Student: What is the target, and where does the binder sit?

Tutor: It is bacterial D-aminoacyl-tRNA deacylase, which removes D-amino acids from tRNA. The site spans a helix and a neighbouring strand.

Student: The target sequence is: MIALIQRVEKSWVKVNGEQIAAIGRGYNILLGVMEGDTYEDVTKLVRKVLALRIFPNEEGKMDRNIVQVVGEVLVVSQFTLAGRIKKGNRPDFTGAMEPKGAKTLYELFIEVLSRELTVASGEFGAMMEVGIVNDGPVTIIADSKTL

The starting nanobody, numbered sequentially along its chain, is: EVQLVESGGGLVQPGGSLRLSCAASGRTSSLFLMAWFRQAPGQEREFVAGIILSSGYPLYADSVRGRFTNSRDNSKNTLYLQMNSLRAEDTAVYYCAAVEKFKVYRPYRPDGMSYWGQGTLVTVSS

Folding the sequences together gives this model.
Amino acid sequence: MIALIQRVEKSWVKVNGEQIAAIGRGYNILLGVMEGDTYEDVTKLVRKVLALRIFPNEEGKMDRNIVQVVGEVLVVSQFTLAGRIKKGNRPDFTGAMEPKGAKTLYELFIEVLSRELTVASGEFGAMMEVGIVNDGPVTIIADSKTL
Amino acid sequence: EVQLVESGGGLVQPGGSLRLSCAASGRTSSLFLMAWFRQAPGQEREFVAGIILSSGYPLYADSVRGRFTNSRDNSKNTLYLQMNSLRAEDTAVYYCAAVEKFKVYRPYRPDGMSYWGQGTLVTVSS
Repeated sequence: MIALIQRVEKSWVKVNGEQIAAIGRGYNILLGVMEGDTYEDVTKLVRKVLALRIFPNEEGKMDRNIVQVVGEVLVVSQFTLAGRIKKGNRPDFTGAMEPKGAKTLYELFIEVLSRELTVASGEFGAMMEVGIVNDGPVTIIADSKTL
Repeated sequence: EVQLVESGGGLVQPGGSLRLSCAASGRTSSLFLMAWFRQAPGQEREFVAGIILSSGYPLYADSVRGRFTNSRDNSKNTLYLQMNSLRAEDTAVYYCAAVEKFKVYRPYRPDGMSYWGQGTLVTVSS
């Protein structure tokens, strides 16, 4: 399971011109569910998201985690993180989990993370306008298979 | 707006069974999760069981795991709680609750719920 984590000052989702979710300070997370992912991949990524120390302390050093700064998370489904472009210019997405199983694990990621943080979300499978105002920027890719 | 109406509470002997129902009406498509909470006299409301509405994924408190089962009908408008092997400590008012989509916080806590039903009394007594 892949989380593309961006530190934001604000982030939002629109569907059909209507804003359905928004956060202030925290993370935008593009979440890709891969074939073979399980609940254990969800819990591993959530633990990393909660513990990751990429907010500045009083001296400006990356030392605070998102819980310490009372940050929010916006979770957006992104199966295209499975994309492989090694052969040709058309991406191969066969590494992505099928939509029903992917939606289940995506919703479980929201549920588990929401135990500790406010979690906003996009709409799984919808065409979305995602607004991301990077703070930094700071971008981290977390892969549950290599943690 | 969402309305939740519980039914199926009553008096049952220890070791017995009851099935609770929660009928949801209104903007039910706005819901992420439905849950059962319970409150014994002098106690805080506690999470019992829940279901993520889109996937049907069940959630259980450890105290009821293996004894209680969540389910819903195919319409997604009614949540059931099958309570088996009932004990005196299961005596409580049981509340249906729901969480809105798109912003979720502490779905195991009463203050994380967006909507509440009125409750149904379950008494487990000899």

Tutor: All structures and binding outcomes here come from computation, not measurement.

Student: Do the binder mutations S54→R, S55→A, R106→V and Y108→F loosen its hold?

Tutor: Yes, the predicted hold is far weaker. In CDR2, S54 originally hydrogen-bonds to target K103 and E107; in CDR3, Y108 hydrogen-bonds to target E111 and R115. Both hydroxyls disappear, but no reliable pose emerges and no single mutation can be blamed.

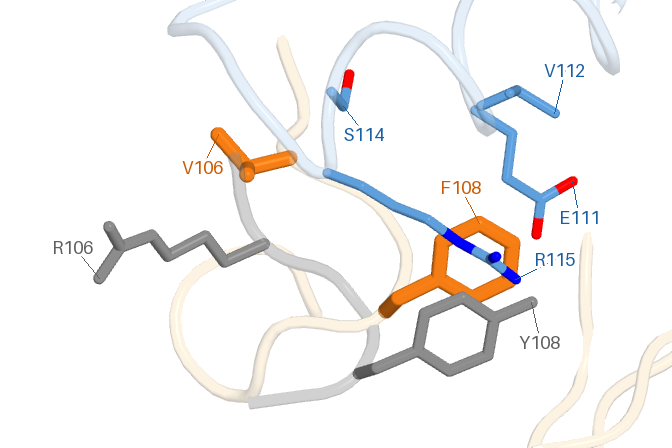
Y108→F and R106→V near target E111, S114 and R115, with old side chains gray, new ones orange and target residues blue. The close-ups each come from a single predicted structure, whose polar contacts are dashed; the discussion ignores those that don't recur across predictions.

Student: Tell me whether F102→H, V104→P and Y105→F, all in CDR3, help or harm.

Tutor: They harm predicted binding. H102 adds hydrogen bonds to target S121, G122 and E123. However, proline lacks a backbone NH, and V104's backbone bond to target V119 and its contacts with I110 and S114 pass to F105. That rearrangement may carry a cost.

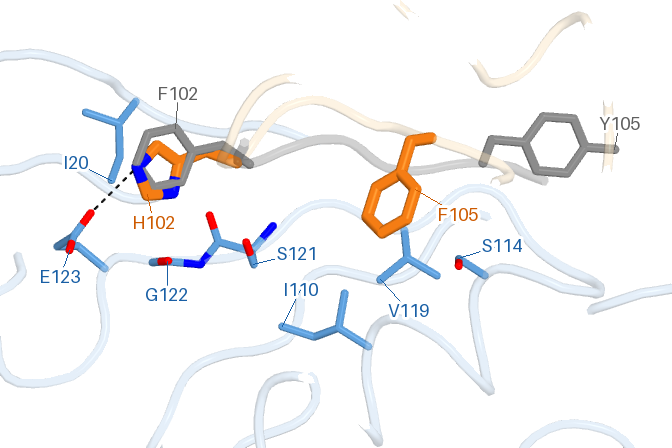
F102→H and Y105→F with target I110, V119, S121 and E123.

Student: Does V104→P alone do anything?

Tutor: Yes, it greatly weakens predicted binding, leaving no dependable pose. Losing valine's backbone pairing with target V119 is a plausible cause in this sequence.

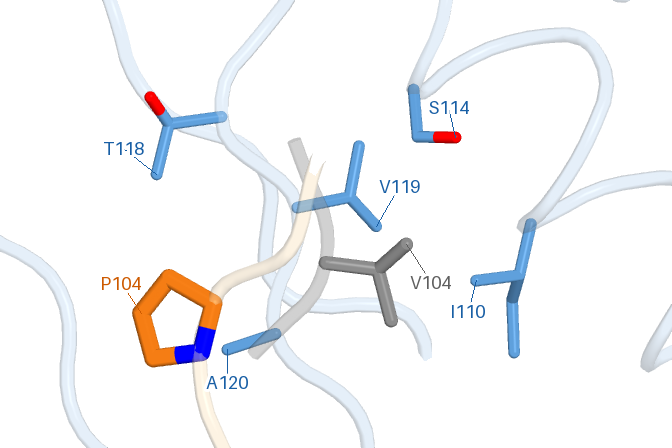
V104→P beside target I110, S114 and V119.

Student: How does F32→R, in CDR1, compare with the current lead?

Tutor: It falls far short in predicted affinity, with no trustworthy pose. F32 lies against target E107, I110 and E111. Despite the nearby acids, this spot seems to prefer a ring to a flexible positive charge.

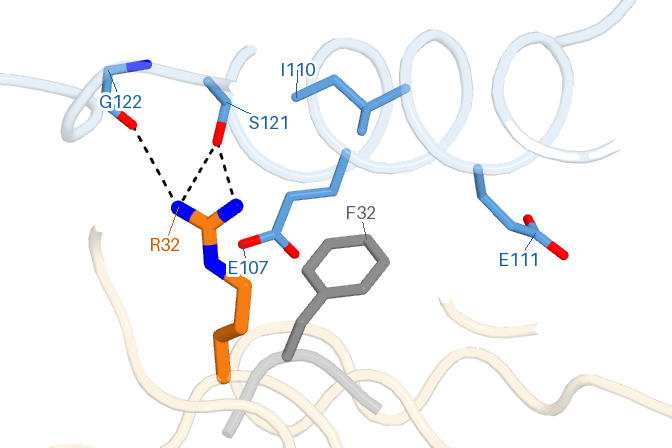
F32→R near target E107, I110 and E111.

Student: Do F102→Y, V104→L and Y105→F reduce the hold?

Tutor: No, the modelled hold is about the same, so the starting design stays. Both aromatic replacements keep their contacts. L104 loses valine's packing on target I110 and S114 but preserves the backbone bond to V119.

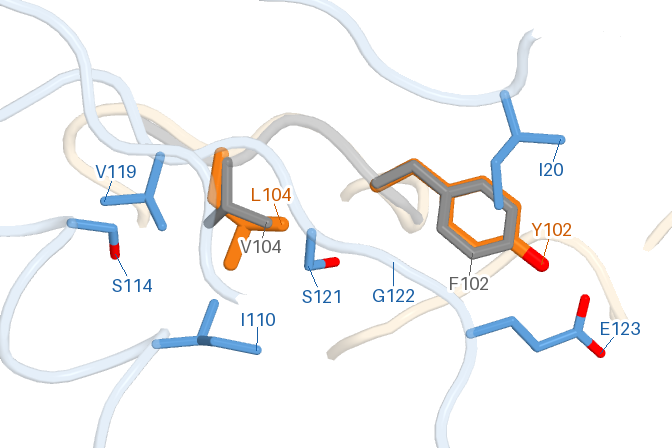
F102→Y and V104→L with target I20, I110, V119 and S121.

Student: Do S54→G, S55→E, F102→N and P107→L help or harm?

Tutor: They harm predicted binding badly. N102 gives up the ring that rests on target I20, G54 loses its hydroxyl, and E55 brings negative charge near an acidic helix. Without a credible pose, these remain suspects only.

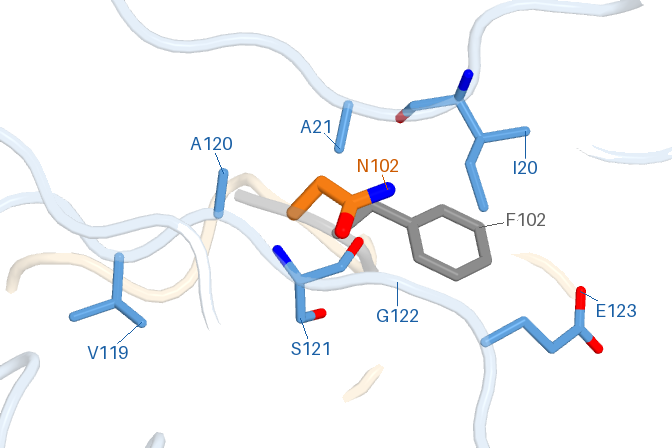
F102→N, laid onto the earlier pose, near target I20, S121 and E123.

Student: Is there any effect from F32→L, Y57→V, L59→H and F102→R?

Tutor: Yes, predicted binding weakens sharply, and no pose is convincing. Three aromatic rings go at once, including Y57's against target L108, while L59's contact with target E111 is also at risk. Lost packing could explain it.

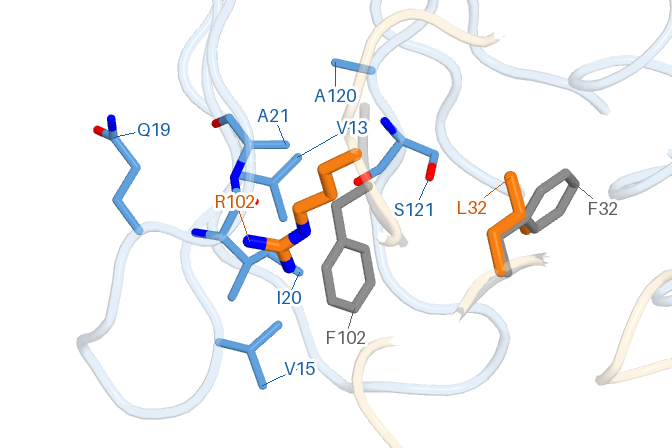
F102→R and F32→L, laid onto the earlier pose, with target I20, A120 and S121.

Student: Where do F32→W, I52→D, Y57→F and Y105→G stand against the current lead?

Tutor: Far below it in expected affinity, without a settled pose. I52 touches target E107, L108 and E111, where aspartate could be repelled. Glycine also removes Y105's packing on target L117 and T118. Their effects cannot be separated.

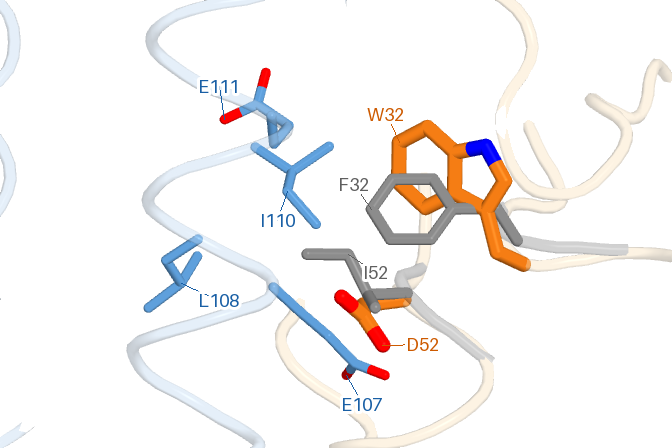
F32→W and I52→D, laid onto the earlier pose, by target E107, L108 and E111.

Student: Do F102→H, Y105→F and P107→L loosen the hold?

Tutor: No, the predicted hold is firmer, and this variant becomes the current lead. H102 still rests on target I20, and its polar ring adds hydrogen bonds to E123 and the backbone of S121 and G122. F105 keeps tyrosine's contacts, while L107 reaches target E111 as well as S114. The credit belongs to the set.

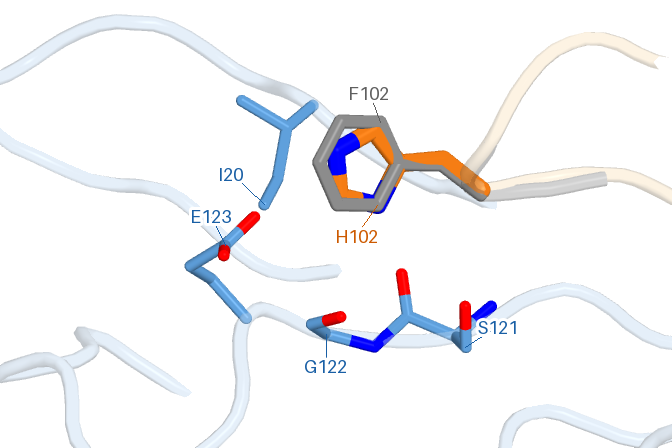
F102→H with target I20, S121, G122 and E123.

Student: Does the binder's own S114→N help or harm?

Tutor: Neither, by prediction, so it is not kept. This CDR3 position makes no lasting target contact as serine or asparagine.

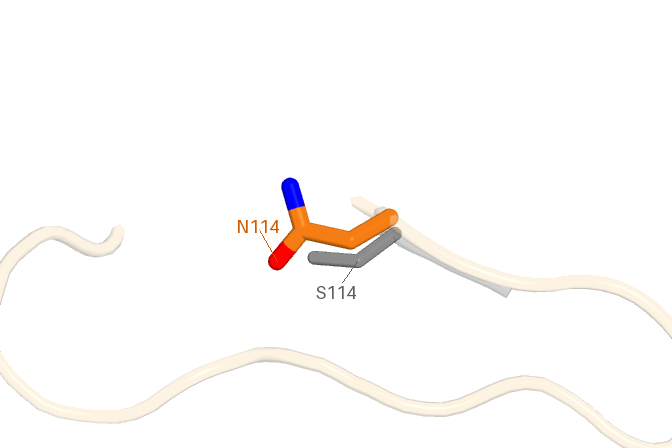
Binder S114→N, with no target residue close enough to draw.

Student: Do S55→Y, F105→N, L107→N and Y108→V change anything?

Tutor: Yes, modelled binding drops steeply, with no reliable pose. Asparagines replace hydrophobic side chains lying on target L117, T118, E111 and S114, which probably costs packing. Valine also cannot make Y108's side-chain hydrogen bonds, and tyrosine may crowd position 55.

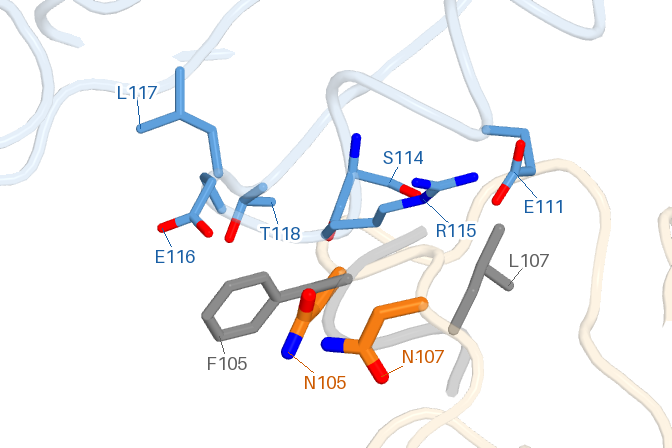
F105→N and L107→N, laid onto the earlier pose, near target E111, S114, L117 and T118.

Student: How does Y57→F alone compare with the current lead?

Tutor: It falls short in predicted affinity. Either ring sits against target L108, so the contacts do not explain why the hydroxyl matters.

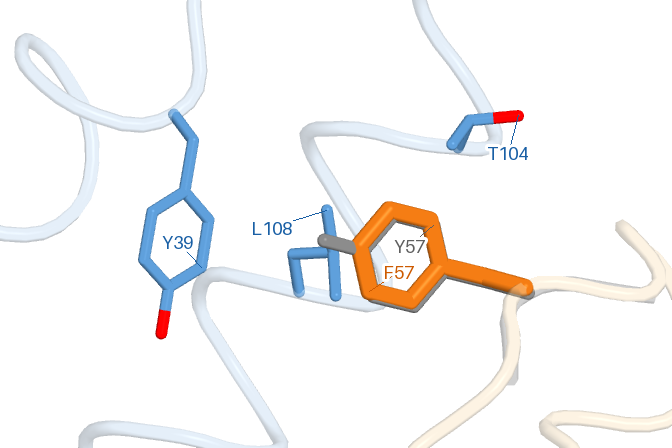
Y57→F beside target Y39, T104 and L108.

Student: Does Y108→Q reduce the hold?

Tutor: No, the computed hold strengthens, making this the current lead. Glutamine keeps the hydrogen bond to target E111 but lets go of R115. Elsewhere, binder F32 gains contact with target I110, I52 with L108, and S55's backbone with E107. The benefit may come from better seating along the helix.

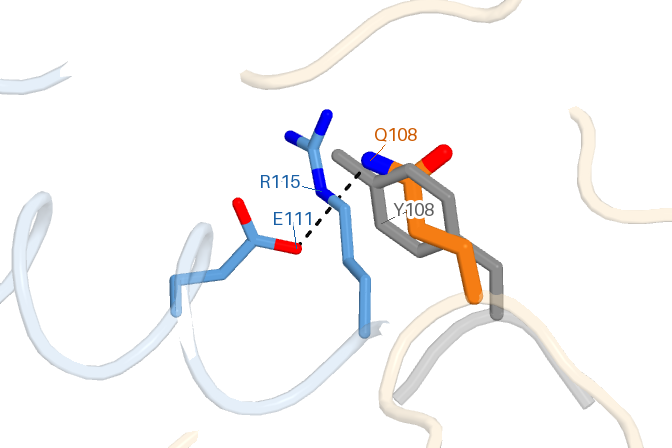
Y108→Q with target E111 and R115.

Student: Tell me whether K103→S, V104→P, Q108→Y and M113→Y help or harm.

Tutor: They help predicted binding, and all are carried forward. S103 gives up lysine's salt bridge to target E72, Y108 trades the E111 bond for packing on R115, and Y113 has no steady contact. P104 rests on target A120, while F105 packs against I110 and S114 and takes over the V119 backbone bond.

That handover also occurs in the earlier, weaker variant with H102, P104 and F105. Proline's effect therefore seems to depend on its neighbours, perhaps S103 or L107.

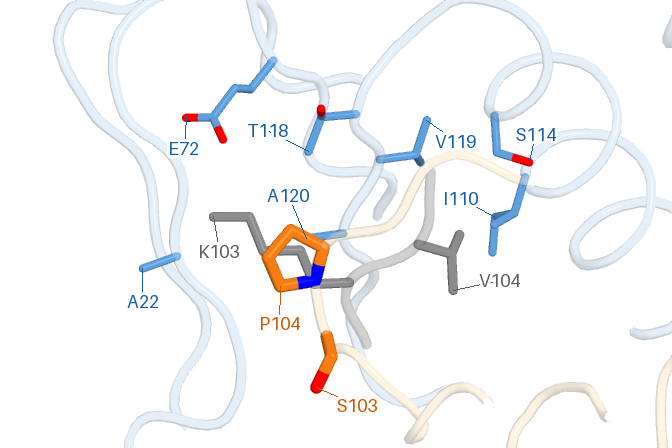
K103→S and V104→P with target E72, V119 and A120.

Student: Do L59→N, P104→W and F105→V affect binding?

Tutor: Yes, they weaken it greatly in the prediction, and the pose shifts. W104 reaches target E107, I110 and S121, while H102 loses its bonds to S121. V105 keeps the V119 bond but not the helix packing, and N59 leaves target E111. The bulky tryptophan may displace the loop.

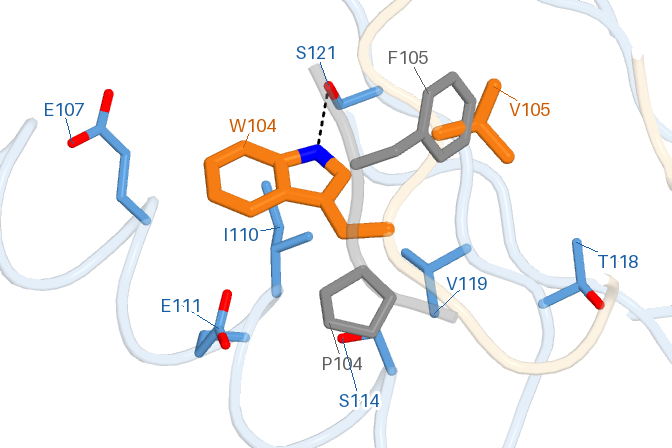
F105→V and P104→W, with the old binder laid onto the new pose, near target E107, I110, V119 and S121.

Student: Which design is best overall?

Tutor: The one carrying F102→H, K103→S, V104→P, Y105→F, P107→L and M113→Y, predicted to bind far better than the start: EVQLVESGGGLVQPGGSLRLSCAASGRTSSLFLMAWFRQAPGQEREFVAGIILSSGYPLYADSVRGRFTNSRDNSKNTLYLQMNSLRAEDTAVYYCAAVEKHSPFRLYRPDGYSYWGQGTLVTVSS

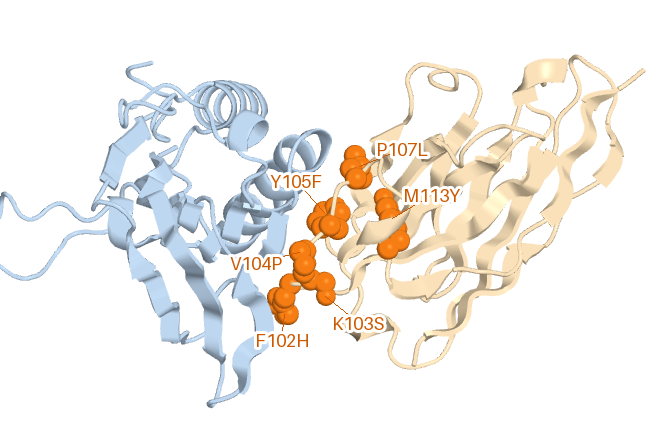
The final complex, with the target pale blue, the binder pale orange and side chains differing from the start as orange spheres.

Student: What does this target want from a binder?

Tutor: The predictions favor CDR3 backbone pairing with target V119 and S121, a ring at binder 102, preferably hydrogen-bonding histidine, and hydrophobic F105 and L107 against the helix. They also favor retaining binder F32, I52, Y57 and L59 for packing, and S54 for its bond to target E107. Position 108 accepts glutamine or tyrosine.

They argue against arginine at 32, removing Y57's hydroxyl, and proline at 104 without supporting changes. Less certainly, they discourage acids facing the helix's glutamates and small or polar replacements for its hydrophobic partners.